# Shaping a minibinder against a DUF1735 domain-containing protein

The target, a DUF1735 domain-containing protein from Flavobacteriaceae: MKRFLPFVLLLVIIQFSSCEKDDICVAGDTPVLMLGFFNYEDPDTEKSVPNLRSVETELNVVVNTVGAKTSDSLPLRIETNNSTFVLTNNYSQATDGTVSGNPDTITFNYTVQEEFLSRACGFIANYDELSYTLSNDSANWIDSVAVVETTIKRDTLIHVKIFH

The starting design, an 87-residue minibinder: QKEIEREKSFLKKGDEMLEKVLEEAKKIAKENGLDEDEIIKLIKEDYENFRLILENPEEAKKELGLTDKEVKKGKSLFYFQIQLPLR

Here is the predicted structure of the unmutated complex.
């Protein structure tokens, strides 16, 4: 009985070891726009947004889990040169469906640069020439916006600072 | 041709995302006492429709009763969803 155990372990190891690199891409996710949230009155201090909800509006897709956030990761549309988001501060929804919170609408504009990573990862998008338009109303919770990295690529950088 | 290679790349990413989504859907269904098989079926059917839209938009229009505008929006939605992180 135990003398056959090495053959069973070898078969199990072969199954785990037979994972083809070409079928799995570990490096190849398209980068996201990284927002950092900071105190308007003290710009070097992070300031979380309570119950932040982020929605891409053209496709009507919720892009984050609702919660208190000092940062947010926004995927960008690759088939066009802009993406518009509603960022709702202090989002909640009552049982009757009533939505509350303070929504601000921001549009990001960019160019899309395709990059070939490898046969396994294929193409991803990088973005450049990042700019924004904040839709202005009398009740904005966002006080100001700063683009600190105009190029969005495979990195861990904050690209946009949101001051509130 | 560049469009064909790009679509193949995104379909591969979609296939990989589907596997992750199904794993998470099984967990959520089990934790909440929901019918795993029905949830998996619905997710797979939805994904098959997106896949048809990308691979054969003319067939998608016939089989799914879609307009050109709906096909374009379906492609945009697919490209966007494959970028979403799992939660």
């Amino acid at each position: 009985m135990k003398r056959f155990l090495p053959f069973v372990l070898l078969l199990v190891i072969i199954q785990f070891s037979s994972c083809e690199k070409d079928d799995i891409c570990v490096a190849g996710d398209t980068p996201v726009l990284m927002l950092g949230f900071f105190n308007y009155e003290d710009p070097d201090t992070e300031k979380s947004v309570p119950n932040l909800r982020s929605v891409e509006t053209e496709l009507n897709v919720v892009v984050n889990t609702v919660g208190a956030k000092t940062s947010d990761s926004l995927p960008l549309r690759i088939e066009t040169n802009n993406s518009t988001f509603v960022l709702t501060n202090n989002y909640s929804q009552a049982t009757d469906g009533t939505v509350s919170g303070n929504p601000d609408t921001i549009t990001f504009n960019y160019t899309v640069q395709e990059e070939f990573l490898s046969r396994a990862c294929g193409f991803i998008a990088n973005y450049d020439e990042l700019s924004y338009t904040l839709s202005n109303d009398s009740a904005n919770w966002i006080d100001s916006v700063a683009v600190v990295e105009t190029t969005i690529k495979r990195d861990t950088l904050i690209h946009v600072k949101i001051f509130h | 041709q560049k469009e064909i290679e790009r679509e193949k790349s995104f379909l591969k990413k979609g296939d990989e995302m589907l596997e992750k989504v199904l794993e998470e859907a099984k967990k959520i269904a089990k934790e909440n006492g929901l019918d795993e098989d029905e949830i998996i079926k619905l997710i797979k059917e939805d994904y098959e429709n997106f896949r048809l839209i990308l691979e054969n938009p003319e067939e998608a229009k016939k089989e799914l009763g879609l307009t050109d505008k709906e096909v374009k929006k379906g492609k945009s939605l697919f490209y966007f969803q494959i970028q979403l992180p799992l939660r």

The binder's helix 1 lies along target residues E114, A120 and F123. Its helix 4 meets the target's 56–63 and 75–79 segments, which mix hydrophobic and charged side chains. All structures and binding effects here come from computation, not experiment.

Each design is compared with the parent sequence, the best so far. Substitutions are always in the binder.

## Helix 1 and its partner, helix 4

The E24→N variant, set against the parent sequence, is a predicted equivalent binder. E24 has no stable contact, and asparagine only grazes target S17 and C19, so little is exchanged. The parent stays.

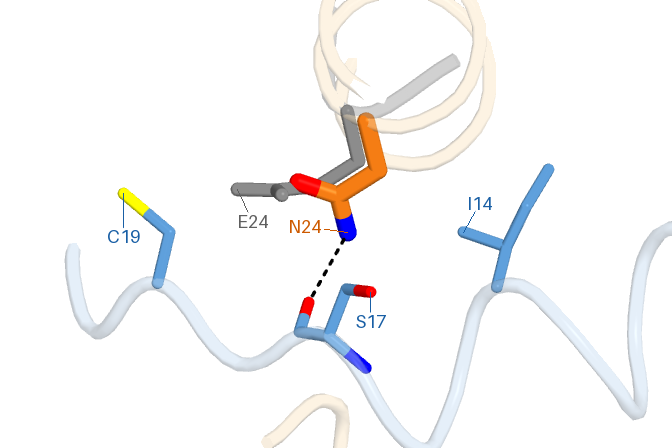
E24→N near target I14, S17 and C19, with the old side chain gray, the new one orange and target residues blue. The close-ups each come from a single predicted structure, whose polar contacts are dashed; only those that persist from model to model count as bonds in the text.

The K12→Y variant is expected to bind less tightly than the parent and is set aside. K12 hydrogen-bonds to the backbone of target A120, whereas the tyrosine design has no reliable pose. A rigid ring may fit poorly beside this loop, but the cause is uncertain.

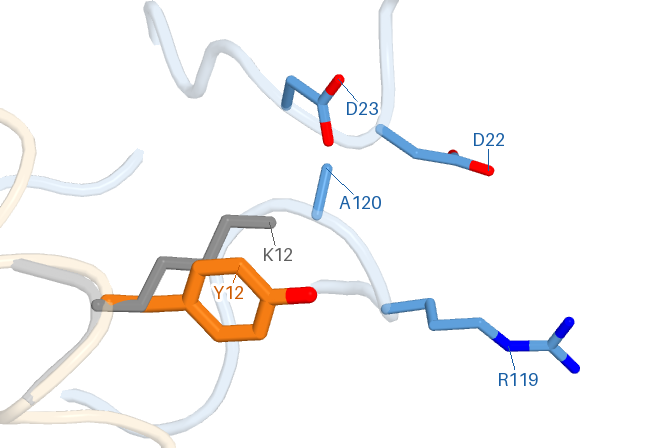
K12→Y with target D22, D23, R119 and A120.

Introducing K13→Y and F80→N is predicted to lower binding sharply. In the parent, K13 hydrogen-bonds to the backbone of target G28, and F80 nestles among target E56, L59, V61, V63, P75, L76 and R77. The variant cannot be placed with confidence and is dropped. Losing the aromatic ring is a plausible cause, although the two substitutions are not separated.

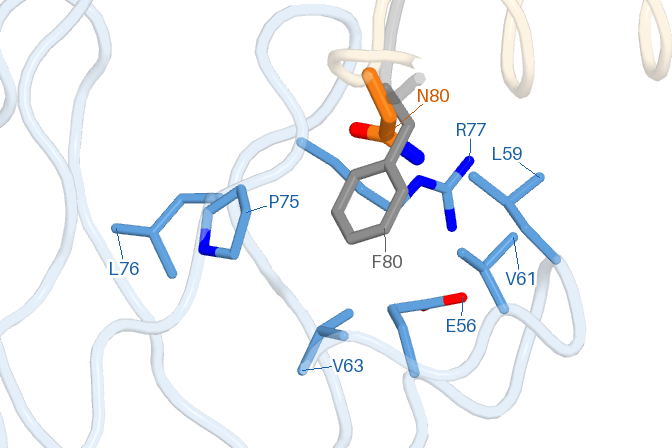
F80→N among target L59, V61, V63, P75 and L76.

With K2→R, modelled engagement likely remains steady. Lysine brushes target E114, and arginine, keeping the positive charge, brushes E114 and F123. The binder's K13 loses its bond to G28 at no evident cost. The parent is retained.

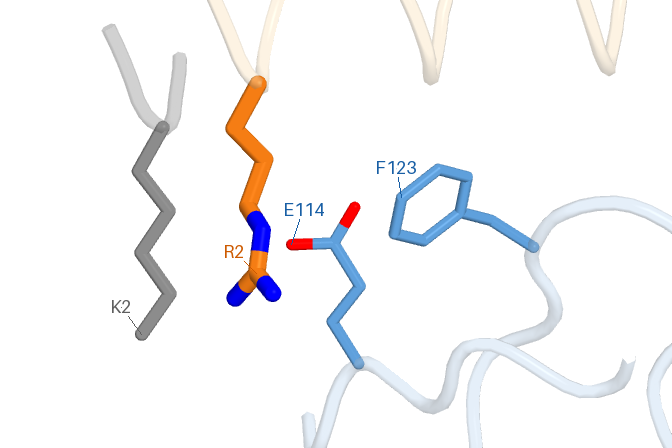
K2→R beside target E114 and F123.

The variant with I28→V and Q83→N is a stronger predicted binder and becomes the parent sequence. Neither residue at position 28 holds a stable contact. Q83 rests on target T30 and P75 and hydrogen-bonds to Y127 and the L76 backbone, while the shorter asparagine keeps only the T30 contact. The bond from binder K13 to G28 also disappears. These losses do not explain the gain, and neither substitution can be credited alone.

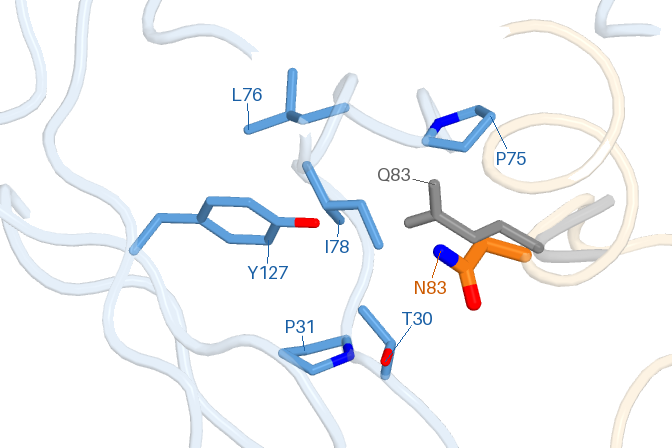
Q83→N with target T30, P75, L76 and Y127.

The S9→R variant should, by prediction, bind far less tightly and is discarded. Serine sits against target G122 and F123, hydrogen-bonding to the F123 backbone. Arginine keeps that bond and reaches T30 and I124, but the binder shifts. Its R6 trades packing on target E114 for I78, and K13 gains a salt bridge to D29, while K12 and K13 lose their bonds to the A120 and F123 backbones. The long side chain seems to push helix 1 out of a better arrangement.

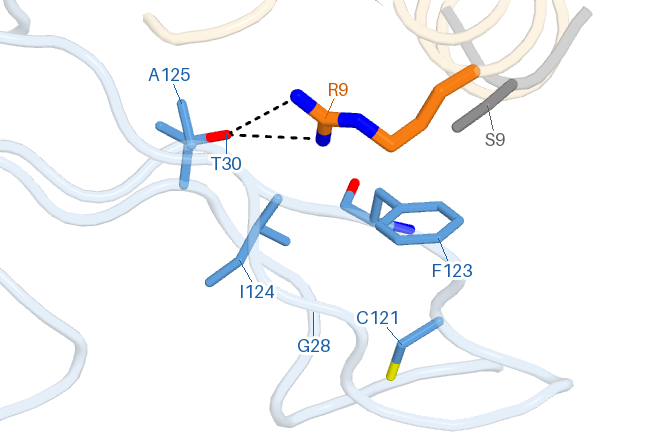
S9→R near target T30, F123 and I124.

## Helix 4 and the surrounding surface

Introducing Q81→L raises predicted binding, and this design becomes the parent. Glutamine has no lasting contact, but leucine packs against target F7, L11 and V61. Covering these hydrophobic side chains with a nonpolar partner probably accounts for the gain. Elsewhere, binder F10, E24 and V28 pick up target F123, I14 and I13, respectively, while K12 gives up its bond to A120.

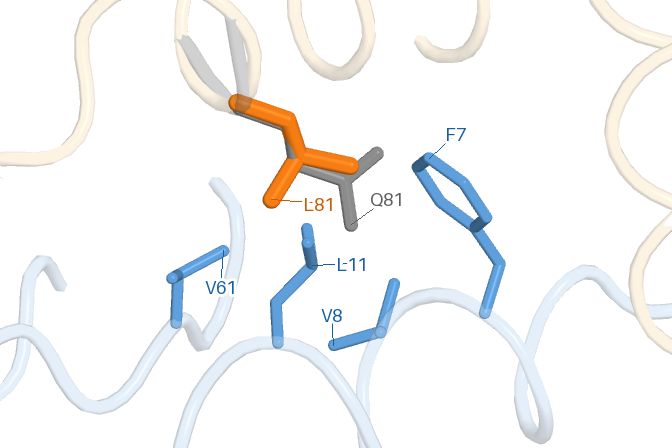
Q81→L facing target F7, L11 and V61.

The S76→A variant's computed engagement likely holds steady. Serine both touches and hydrogen-bonds to target E79, while alanine only touches it, and binder V28 leaves I13. The hydroxyl appears dispensable, perhaps because water competes for such bonds. The parent keeps serine.

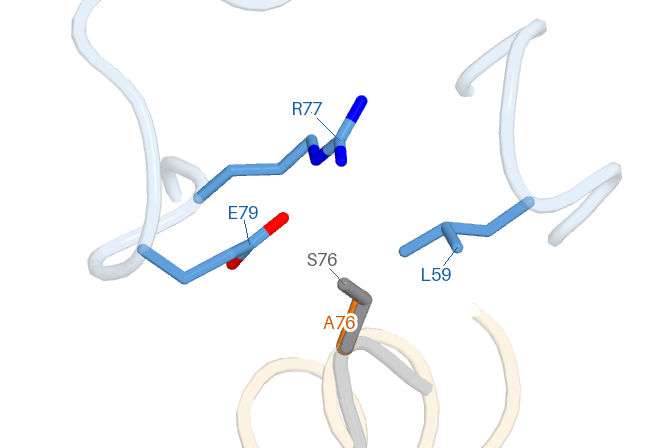
S76→A with target L59, R77 and E79.

The F80→D variant, set against the parent, is a far weaker predicted binder and is rejected. Phenylalanine fills the patch around target L59, V61, V63, P75 and L76, and with aspartate no dependable pose emerges. This substitution isolates position 80. A small, charged group probably leaves the patch unfilled and is costly to bury, a reading consistent with the earlier asparagine design.

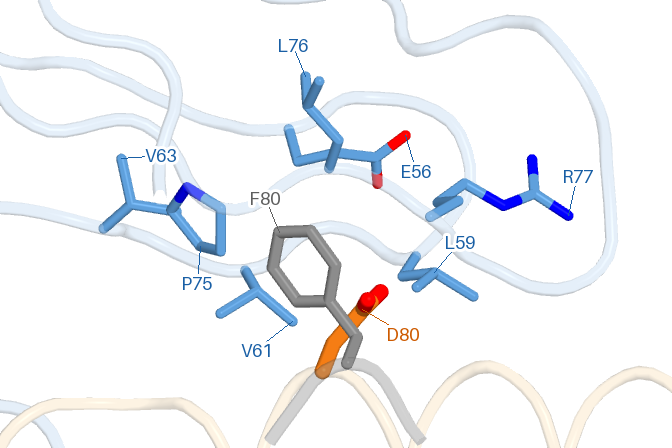
F80→D among target L59, V61, V63, P75 and L76.

The variant with E5→D and K20→I is expected to bind as well as the parent, which stays. Either acid at position 5 just skims target F123. K20 grazes target K21, isoleucine finds no stable partner, and binder V28 loses I13. All of these contacts appear marginal.

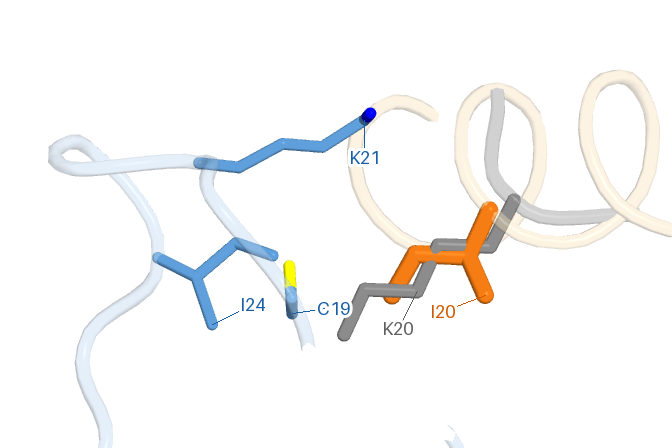
K20→I near target C19, K21 and I24.

Introducing P85→I is predicted to raise binding, making this the parent sequence. Proline packs on target P75, whereas isoleucine only brushes L11, so the benefit is probably indirect. Binder R6 gains contact with target I78, S9 with F123 and R87 with V32, though V21 loses I14. Proline lacks a backbone NH and restricts the chain, so replacing it may let the end of helix 4 settle differently.

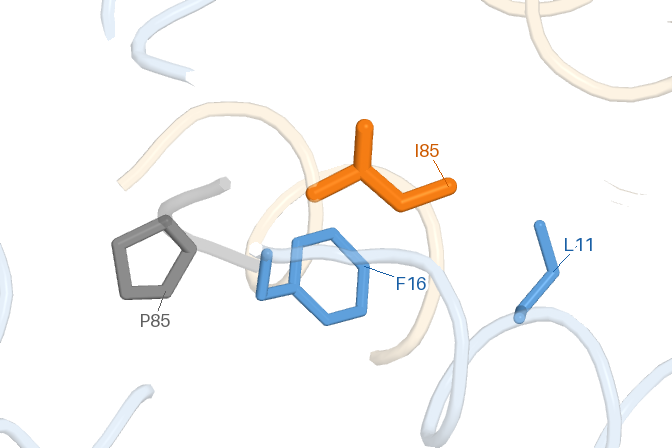
P85→I near target L11 and F16.

## Helix 2 and the rim of the interface

With I40→V, modelled engagement likely stays level, and the parent is unchanged. Neither side chain at this helix 2 position contacts the target consistently. A salt bridge from binder K73 to target E58 disappears without a clear penalty.

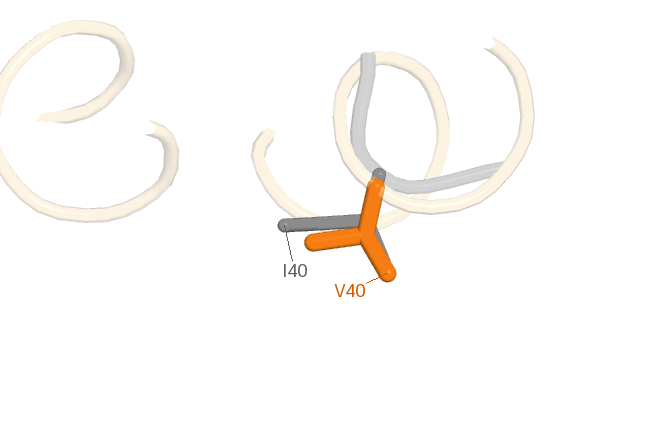
I40→V, with no target residue close enough to be drawn.

The variant with E5→I and K12→V is a predicted equal of the parent and is not carried forward. Isoleucine turns a glancing contact with target F116 into real packing. Valine gives up lysine's faint contacts with R119 and A120, and the K73 salt bridge is lost here too. Position 12 evidently need not be lysine in this background, which fits the idea that tyrosine's bulk was the earlier problem.

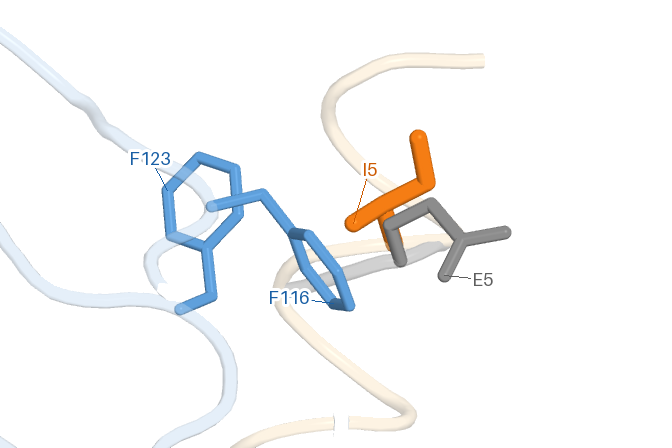
E5→I beside target F116 and F123.

The variant with K20→N and E70→Y should bind about as well in the model, so the parent stands. K20 rests on target E20, while asparagine merely grazes D22. At position 70, tyrosine packs on target M1, which glutamate hardly reaches. The K73 salt bridge again drops out. These changes at the rim may be minor or may offset each other.

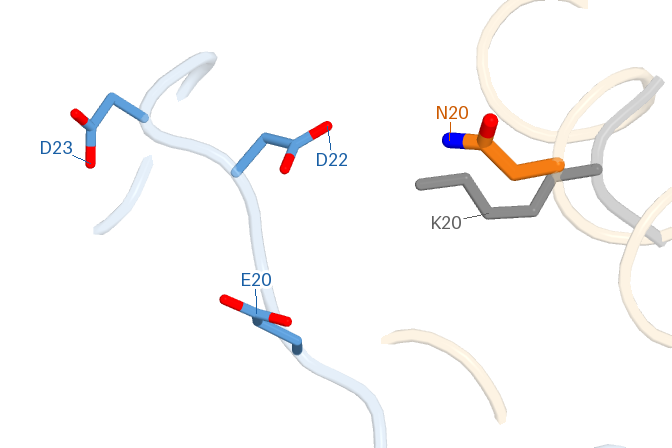
K20→N near target E20, D22 and D23.

Introducing E24→L and L84→Q lowers predicted binding, and the pair is dropped. Leucine at 24 packs on target I14 and C19, where glutamate only skims I14 and S17. L84 lies against target Q15, V63 and P75. Glutamine keeps V63 and P75 and hydrogen-bonds to the V62 backbone, but loses Q15, and the K73 salt bridge is absent. Placing an amide on a hydrophobic surface may cost more than the new bond returns, though neither substitution is tested alone.

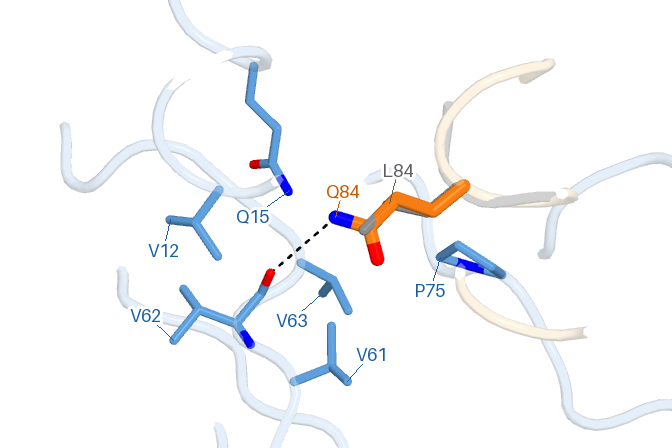
L84→Q with target Q15, V62, V63 and P75.

With A25→G and L66→I, computed engagement likely remains as it is. Glycine removes a faint contact with target I14, and isoleucine adds an equally faint one with M1, where loop residue L66 has none. The parent is kept.

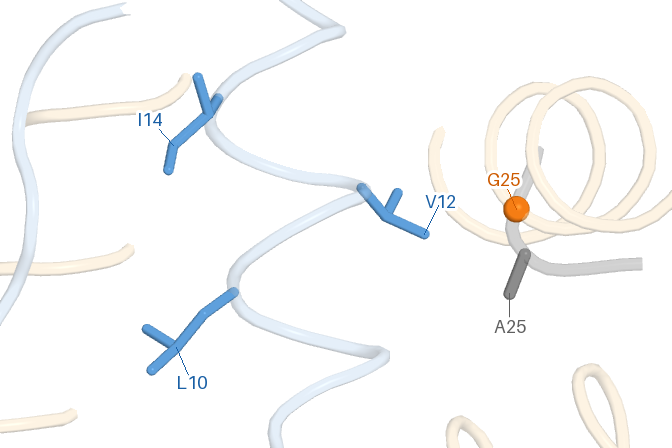
A25→G near target L10, V12 and I14.

## The whole interface

The best design carries I28→V, Q81→L, Q83→N and P85→I, and is predicted to bind far better than the start, with a confidently modelled interface.

Its sequence: QKEIEREKSFLKKGDEMLEKVLEEAKKVAKENGLDEDEIIKLIKEDYENFRLILENPEEAKKELGLTDKEVKKGKSLFYFLINLILR

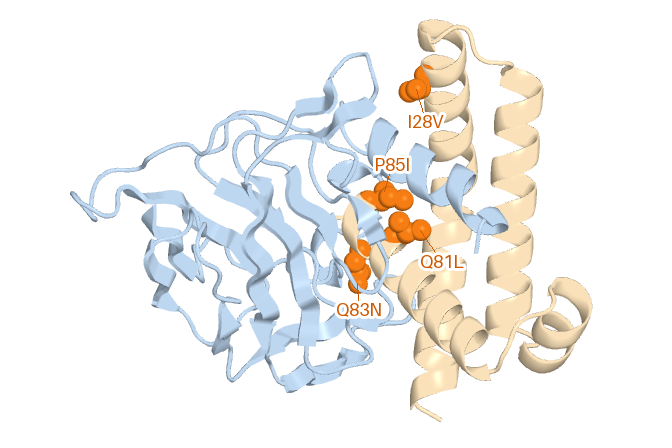
The final complex, with the target pale blue, the binder pale orange and side chains that differ from the start as orange spheres.

The predictions favor a hydrophobic centre on helix 4: phenylalanine at 80 against target L59, V61, V63, P75 and L76, leucine at 81 against F7, L11 and V61, and probably leucine at 84 against V63 and P75. Binder I43, F50, I53 and L77 extend this nonpolar face along the target's N-terminal helix, although their roles are untested. Isoleucine is preferred to proline at 85, and V28 and N83 are supported only as a pair.

On helix 1, the models favor a small residue such as serine at 9 beside target F123, flanked by R6 pairing with E114 and F10 packing on I78 and F123. Positions 2, 5, 20, 40 and 76 tolerate the substitutions tried without predicted gain. The predictions argue against small polar or charged residues at 80, arginine at 9, tyrosine at 12 and, more tentatively, glutamine at 84. For this target, covering the hydrophobic surface while preserving the seating of helix 1 appears to matter more than adding hydrogen bonds.